# Side-chain substitutions in a minibinder against a cupin domain protein

The target is a cupin domain-containing protein from the Bacteroidota/Chlorobiota group. The site is a stretch of β-strands and adjoining loops, rich in hydrophobic side chains.

Target sequence: MNFRSISLFILILTLYACQQPSDEIIREYPTSLLNSTSFLDSVSTAIDGNKLSAPFDENTVINGWTIFIAPGDTQAFHDHNTNMFYFVFEGSLVEETIDGEKRIFNVGDGAISATNECHMNYSIDSDTAKVLLVMIGIDNINPTKPCQ

Starting 65-residue binder: MRVSAEILVIDDNYFRLTIRVYPGDDDDDSNFIEMTFDVRKLDDPDAPPGRENYEFTVTDIKVVQ

Structure prediction before any mutation:
């Protein structure tokens, strides 16, 4: 075996060893969610610019849930009785007001819902929009109401 | 009032949400309520298709007056 044949064999092994195990499908958490994400930073207004009005006292109720909006689905036009906090942890959410204003939220984005602003929600692209919702409000008040 | 909120991803099925509410009207940070939630995906084989159920559990409440 001459020196050239050994060198070629070593080169092939080197190239093969430089192939990291990147062929594995690595399941990744959303990058914006692998660390602590501040999605509201001392916010005093809802998404429409109005002051937050929910009282915060011994009668305050705190509830949370999630909404998933698949591609092609919509959350039909509705309004809110209270300010709700929302955060997108997967996909992209569009909030469209009845006047045609569009607000786009990607992973890591969030806001506080307006009261008395008719809007609808839908996803864009091929990913389901997954949204965390938190209501801070008064007991027995439905946070959602029909548009007027 | 002013609100700050932070989320920590623990894994695909588990988040920690922290919400701090300053009830005052000004830049006064001396009074606040801070709530921490564990948000865990429920494994429910009867759940409707395309909906994932998550449970919100309050794990800490801090009141500073």
């Amino acid at each position: 075996m001459n020196f050239r044949s050994i060198s070629l064999f070593i080169l092939i092994l080197t190239l093969y060893a430089c192939q990291q195990p990147s062929d594995e499908i690595i399941r990744e958490y959303p990058t914006s969610l692998l660390n602590s994400t501040s999605f509201l930073d001392s916010v005093s207004t809802a998404i429409d610019g109005n002051k937050l009005s929910a009282p915060f006292d011994e009668n305050t109720v705190i509830n949370g849930w999630t909404i998933f909006i698949a591609p092609g689905d919509t959350q039909a036009f509705h309004d809110h009785n209270t300010n709700m906090f929302y955060f997108v942890f997967e996909g992209s959410l569009v909030e469209e007001t009845i006047d045609g204003e569009k607000r786009i939220f990607n992973v890591g984005d969030g806001a506080i819902s307006a009261t008395n602003e008719c809007h609808m929600n839908y996803s864009i692209d091929s990913d389901t929009a997954k949204v965390l919702l938190v209501m801070i409000g008064i007991d027995n008040i439905n946070p959602t109401k029909p548009c007027q | 009032m002013r609100v700050s909120a932070e989320i920590l991803v623990i894994d695909d099925n588990y988040f920690r949400l922290t919400i701090r509410v300053y009830p005052g009207d000004d830049d006064d940070d001396s009074n606040f309520i801070e709530m921490t939630f564990d948000v865990r995906k429920l494994d429910d084989p009867d759940a409707p298709p395309g909906r994932e159920n998550y449970e919100f559990t309050v794990t800490d409440i801090k009141v500073v007056q």

The binder's first strand pairs with the target backbone between Thr37 and Val43, while its other strands cover target residues such as Phe56, Ile62 and Phe68. Nothing here is measured: structures and outcomes alike are computed predictions. Each variant is built on and compared with the working design, the best one so far.

## E6Y/I7L

Predicted affinity decreases with E6Y/I7L, so the starting binder remains the working design. Binder Tyr6 loses the hydrogen bond Glu6 makes to target Ser36. Binder Leu7 keeps Ile7's contacts with target Phe39 and Phe87 and adds Leu132. The lost bond may matter, but neither substitution is tested alone.

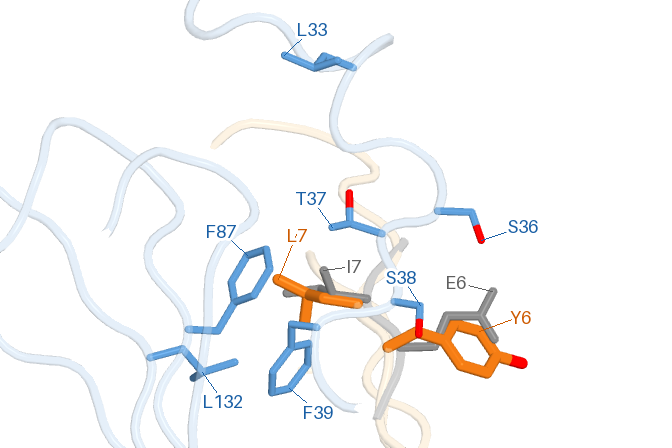
E6Y/I7L beside target Ser36, Phe39, Phe87 and Leu132, with old side chains gray, new ones orange and target residues blue. Throughout, dashed lines are the polar contacts of just the one model drawn; the text counts only contacts that most of the models share.

## G50N

With G50N, modelled binding improves, and the substitution is kept. In a binder loop, Gly50 only grazes target Phe68, whereas Asn50 forms a backbone hydrogen bond with it. The binder resettles, bringing its Ile7 and Val9 against target Phe89. Since the bond uses the backbone, asparagine may help by making the loop less flexible.

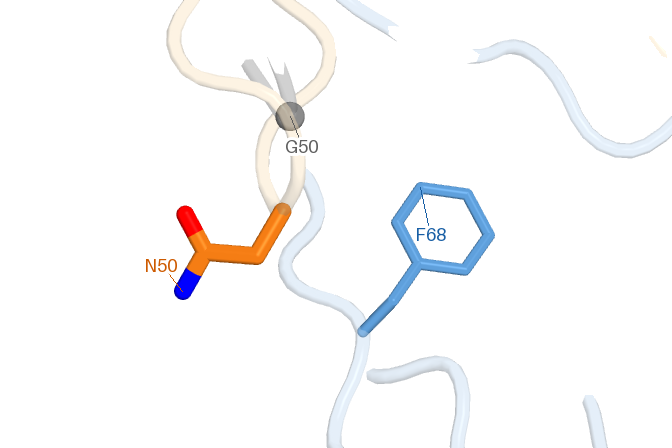
G50N near target Phe68, with the old binder overlaid on the new pose.

## A47H/R51I

My read on A47H/R51I is a probable loss in predicted affinity, and the pair is dropped. Binder His47 gives up alanine's contact with target Gln19, while Ile51 still meets target Trp65 as arginine does. Binder Ile7 and Val9 leave target Phe89, and binder Asp25 loses its salt bridge to target Lys51. Either substitution could be responsible.

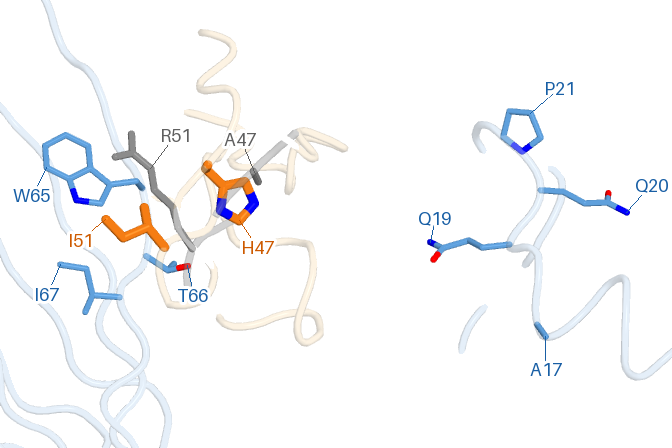
A47H/R51I with target Gln19, Trp65, Thr66 and Ile67.

## E52L

Computed affinity increases after E52L, which joins the working design. On the binder's fourth strand, Leu52 retains Glu52's backbone pairing with target Thr66 and contact with Phe68, but loses its side-chain bond to Thr66 and salt bridge to Lys130. As the binder shifts, its Asp12 takes up that lysine, despite nearing target Glu90. A nonpolar neighbor plausibly suits the Phe68 ring better than a carboxylate.

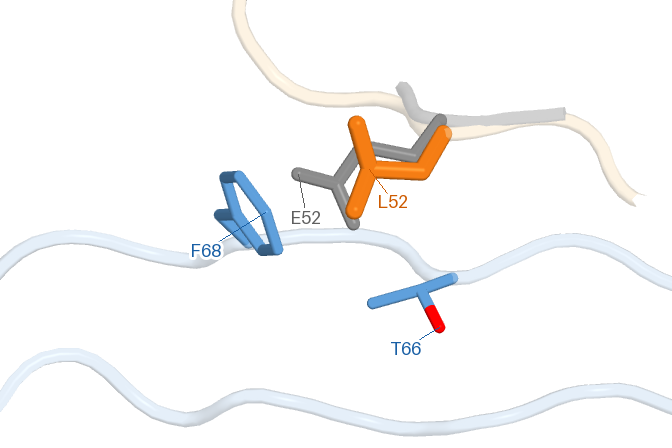
E52L beside target Thr66 and Phe68, with the old binder overlaid on the new pose.

## E6D/L52M

Predicted binding deteriorates sharply with E6D/L52M, and neither is retained. Binder Asp6 adds a hydrogen bond to target Ser38, and Met52 keeps leucine's contacts, so the local changes explain little. The binder does move, however, and its Tyr54 loses both a hydrogen bond to target Thr66 and contact with Leu132.

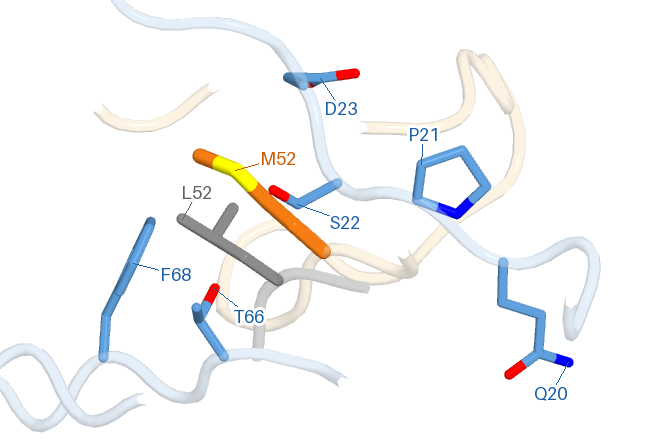
L52M with target Thr66 and Phe68.

## S4H/L17M

For S4H/L17M, I read the prediction as a large loss in affinity, so the working design stands. Binder His4 gains a hydrogen bond to target Asp41, and Met17 trades target Val134 for Leu132. Meanwhile binder Arg2 comes away from target Ser42 and Ser44. One or both substitutions may unseat that end of the first strand.

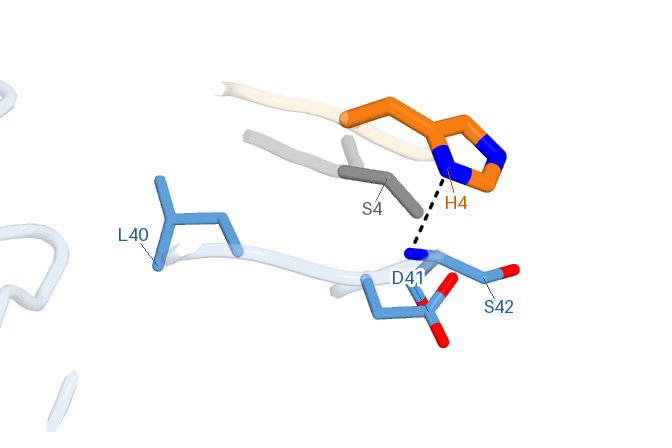
S4H beside target Leu40, Asp41 and Ser42.

## Y54V

Modelled affinity falls with Y54V, so tyrosine stays. Binder Tyr54 hydrogen-bonds to target Thr66 and reaches Leu132. Valine preserves the backbone bond to target Gly64 and contact with Trp65, but loses both of those interactions. It is probably too short, and it has no hydroxyl to offer.

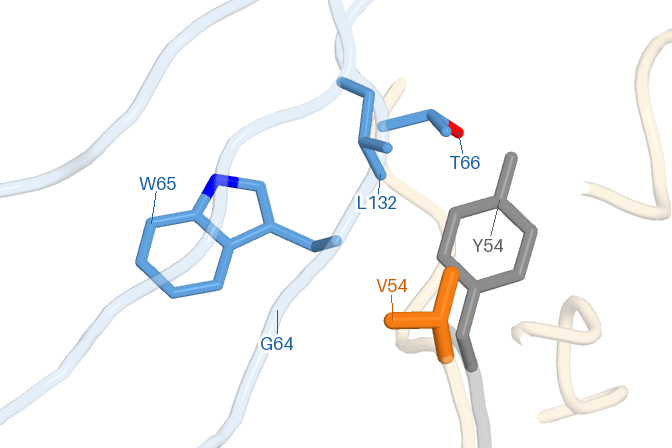
Y54V among target Gly64, Trp65, Thr66 and Leu132.

## A5Q

With A5Q, predicted binding deteriorates severely, and the variant is discarded. Binder Ala5 sits mid-strand, pairing through its backbone with target Phe39 and Leu40 and nestling against them. With glutamine, no reliable bound arrangement emerges. The likely reason is that this tight, hydrophobic spot cannot take a long polar side chain.

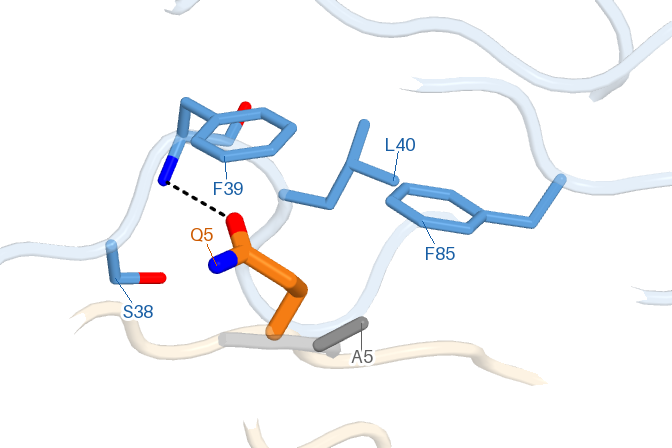
A5Q with target Ser38, Phe39, Leu40 and Phe85.

## Q65H

Q65H probably makes no real difference to predicted affinity, and it is not adopted. Neither glutamine nor histidine at the binder's C-terminus holds a lasting contact with the target.

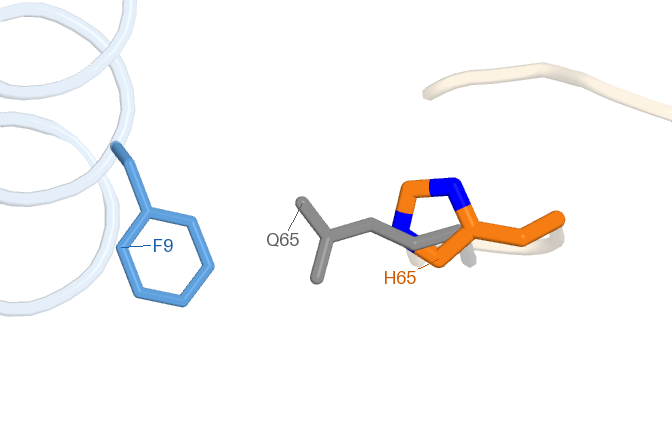
Q65H with target Phe9.

## L52R

Computed affinity is maintained with L52R, and leucine stays. Binder Arg52 keeps the backbone bond to target Thr66 and contact with Phe68, perhaps using its aliphatic stem as leucine would. The position evidently does not require an uncharged residue.

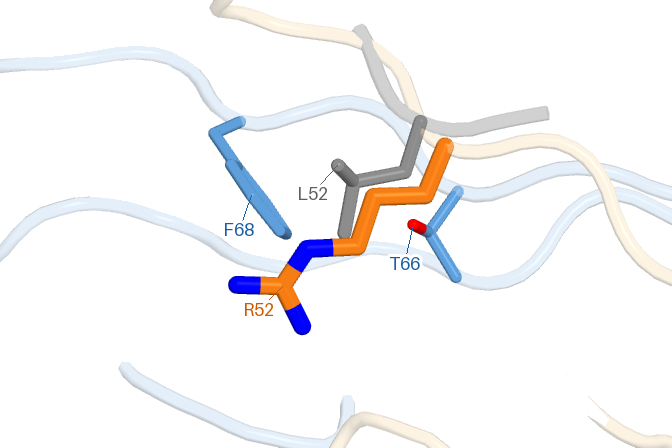
L52R beside target Thr66 and Phe68.

## M1I/L17S

Modelled binding deteriorates greatly with M1I/L17S, which is set aside. Binder Ile1 still touches target Leu52 and Ala54 but misses Phe56, which methionine reaches. On the binder's second strand, Leu17 rests against target Phe39 and Val134, whereas serine only brushes Phe39 and Leu132. Binder Val9 also leaves target Phe87 and Phe89. A hydrophobic gap at 17 is a plausible cause, though not an isolated one.

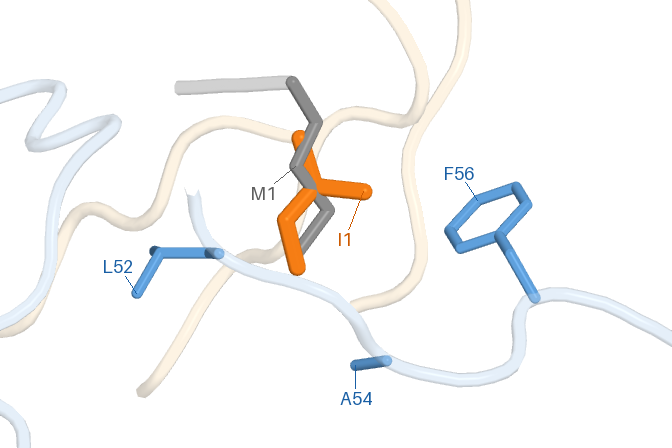
M1I with target Leu52, Ala54 and Phe56.

## V9M

My read on V9M is a likely drop in predicted affinity, so valine remains. Binder Val9 touches target Phe87 and Phe89, while methionine keeps only Phe89 as the binder moves. A compact, β-branched residue may fit these rings and support the strand better than a long, flexible one.

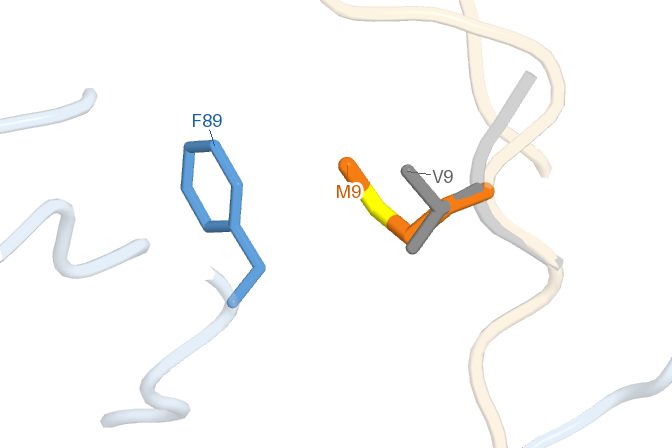
V9M near target Phe89, with the old binder overlaid on the new pose.

## Q65N

Expected affinity holds steady after Q65N, leaving the working design as it is. Like glutamine, asparagine at this end of the binder finds no persistent partner on the target.

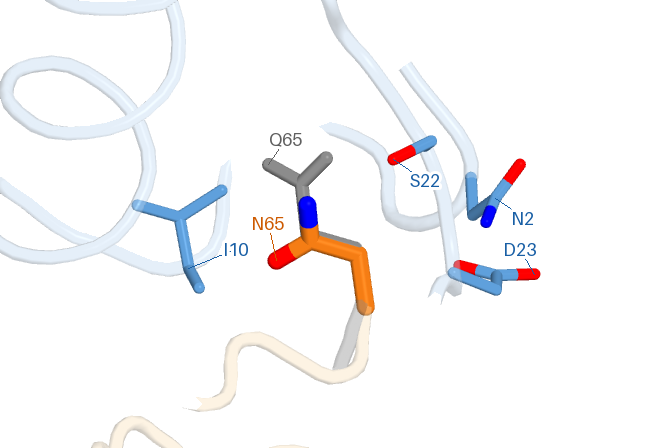
Q65N with target Asn2, Ile10, Ser22 and Asp23, the old binder overlaid on the new pose.

## F37D/L52Y

Predicted binding worsens dramatically with F37D/L52Y, and both are dropped. On the binder's third strand, Asp37 loses phenylalanine's contact with target Ile62. Binder Tyr52 still meets target Phe68 but no longer pairs with Thr66, and the salt bridge from binder Asp12 to target Lys130 breaks. Lost hydrophobic cover and disturbed strand pairing could each contribute.

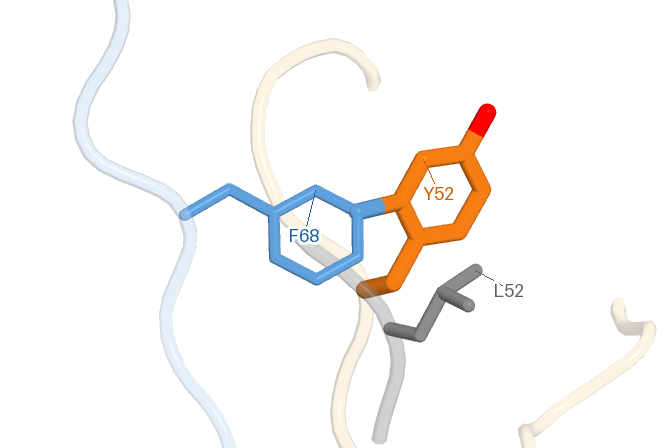
L52Y beside target Phe68, with the old binder overlaid on the new pose.

## I10Y/V21T

I read I10Y/V21T as a probable gain in predicted affinity, and both enter the working design. Binder Ile10 has no stable target contact, whereas Tyr10 reaches target loop residues Tyr29 and Ser32. Binder Thr21 touches target Phe56 just as valine does. The larger aromatic side chain is the tempting explanation, but the pair is only tested together.

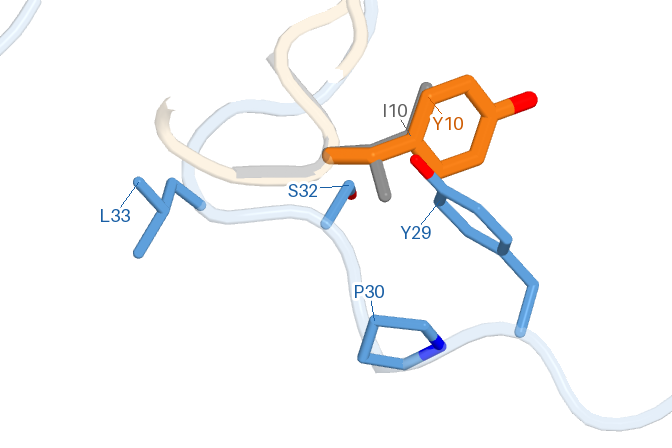
I10Y with target Tyr29, Pro30, Ser32 and Leu33.

## E6D/L52I

Computed affinity is essentially unchanged with E6D/L52I, so neither is carried forward. Binder Asp6 loses glutamate's hydrogen bond to target Ser36 and only skims that strand. Binder Ile52 preserves the pairing with target Thr66 and contact with Phe68. This casts suspicion on methionine in E6D/L52M, although the backgrounds differ.

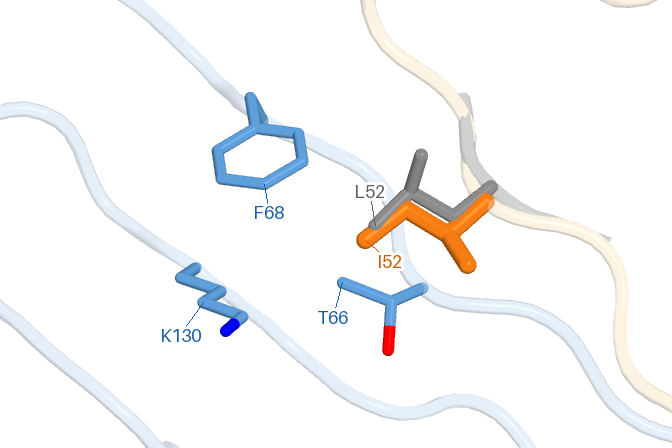
L52I with target Thr66, Phe68 and Lys130.

## R2H/V3A

Modelled binding deteriorates steeply with R2H/V3A, and the pair is rejected. Binder His2 loses arginine's hydrogen bond to target Ser42 and contact with Val43. Binder Ala3 retains the backbone pairing and touches target Phe85, but has less hydrophobic surface than valine. Farther along, binder Val9 leaves target Phe89. The two smaller residues may anchor the strand poorly, though their effects cannot be separated.

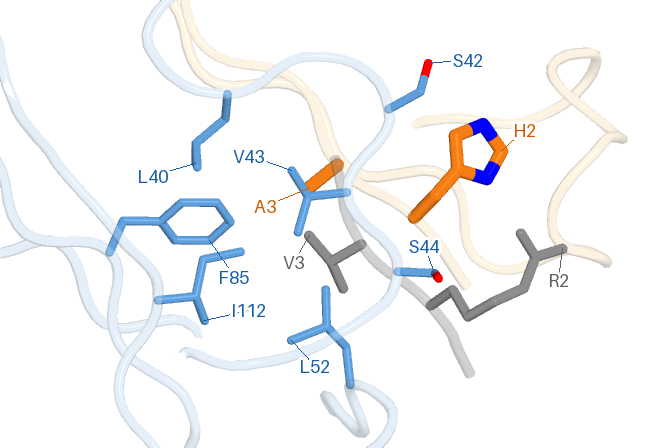
R2H/V3A among target Ser42, Val43, Ser44 and Phe85.

## What this target wants from a binder

The best design carries I10Y/V21T/G50N/E52L. It has a confidently modelled interface and is predicted to bind far better than the start.

Final sequence: MRVSAEILVYDDNYFRLTIRTYPGDDDDDSNFIEMTFDVRKLDDPDAPPNRLNYEFTVTDIKVVQ

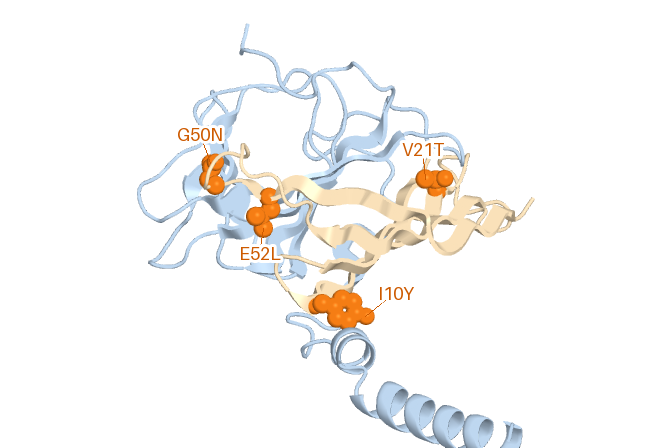
The final complex, with the target pale blue, the binder pale orange and side chains that differ from the start as orange spheres.

The predictions favor a binder that pairs backbones with the target through both its first and fourth strands. Along the first, they favor a small alanine at 5 against target Phe39 and Leu40, and a compact valine at 9 near Phe89. Paired substitutions also support, less directly, binder Arg2 at target Ser42, Val3 at Phe85 and Tyr10 at Tyr29.

Around the fourth strand, they favor binder Asn50 beside target Phe68, and Tyr54 to reach Thr66 and Leu132. Binder position 52 does better with leucine than glutamate, and tolerates arginine and apparently isoleucine. Hydrophobic binder residues Leu17 and Phe37, covering target Phe39 and Ile62 respectively, look worth keeping, while position 65 seems indifferent.

The predictions argue against a long polar residue at binder position 5, methionine at 9 and a short side chain at 54. More tentatively, they disfavor small polar residues at 17 and 37, and methionine or tyrosine at 52.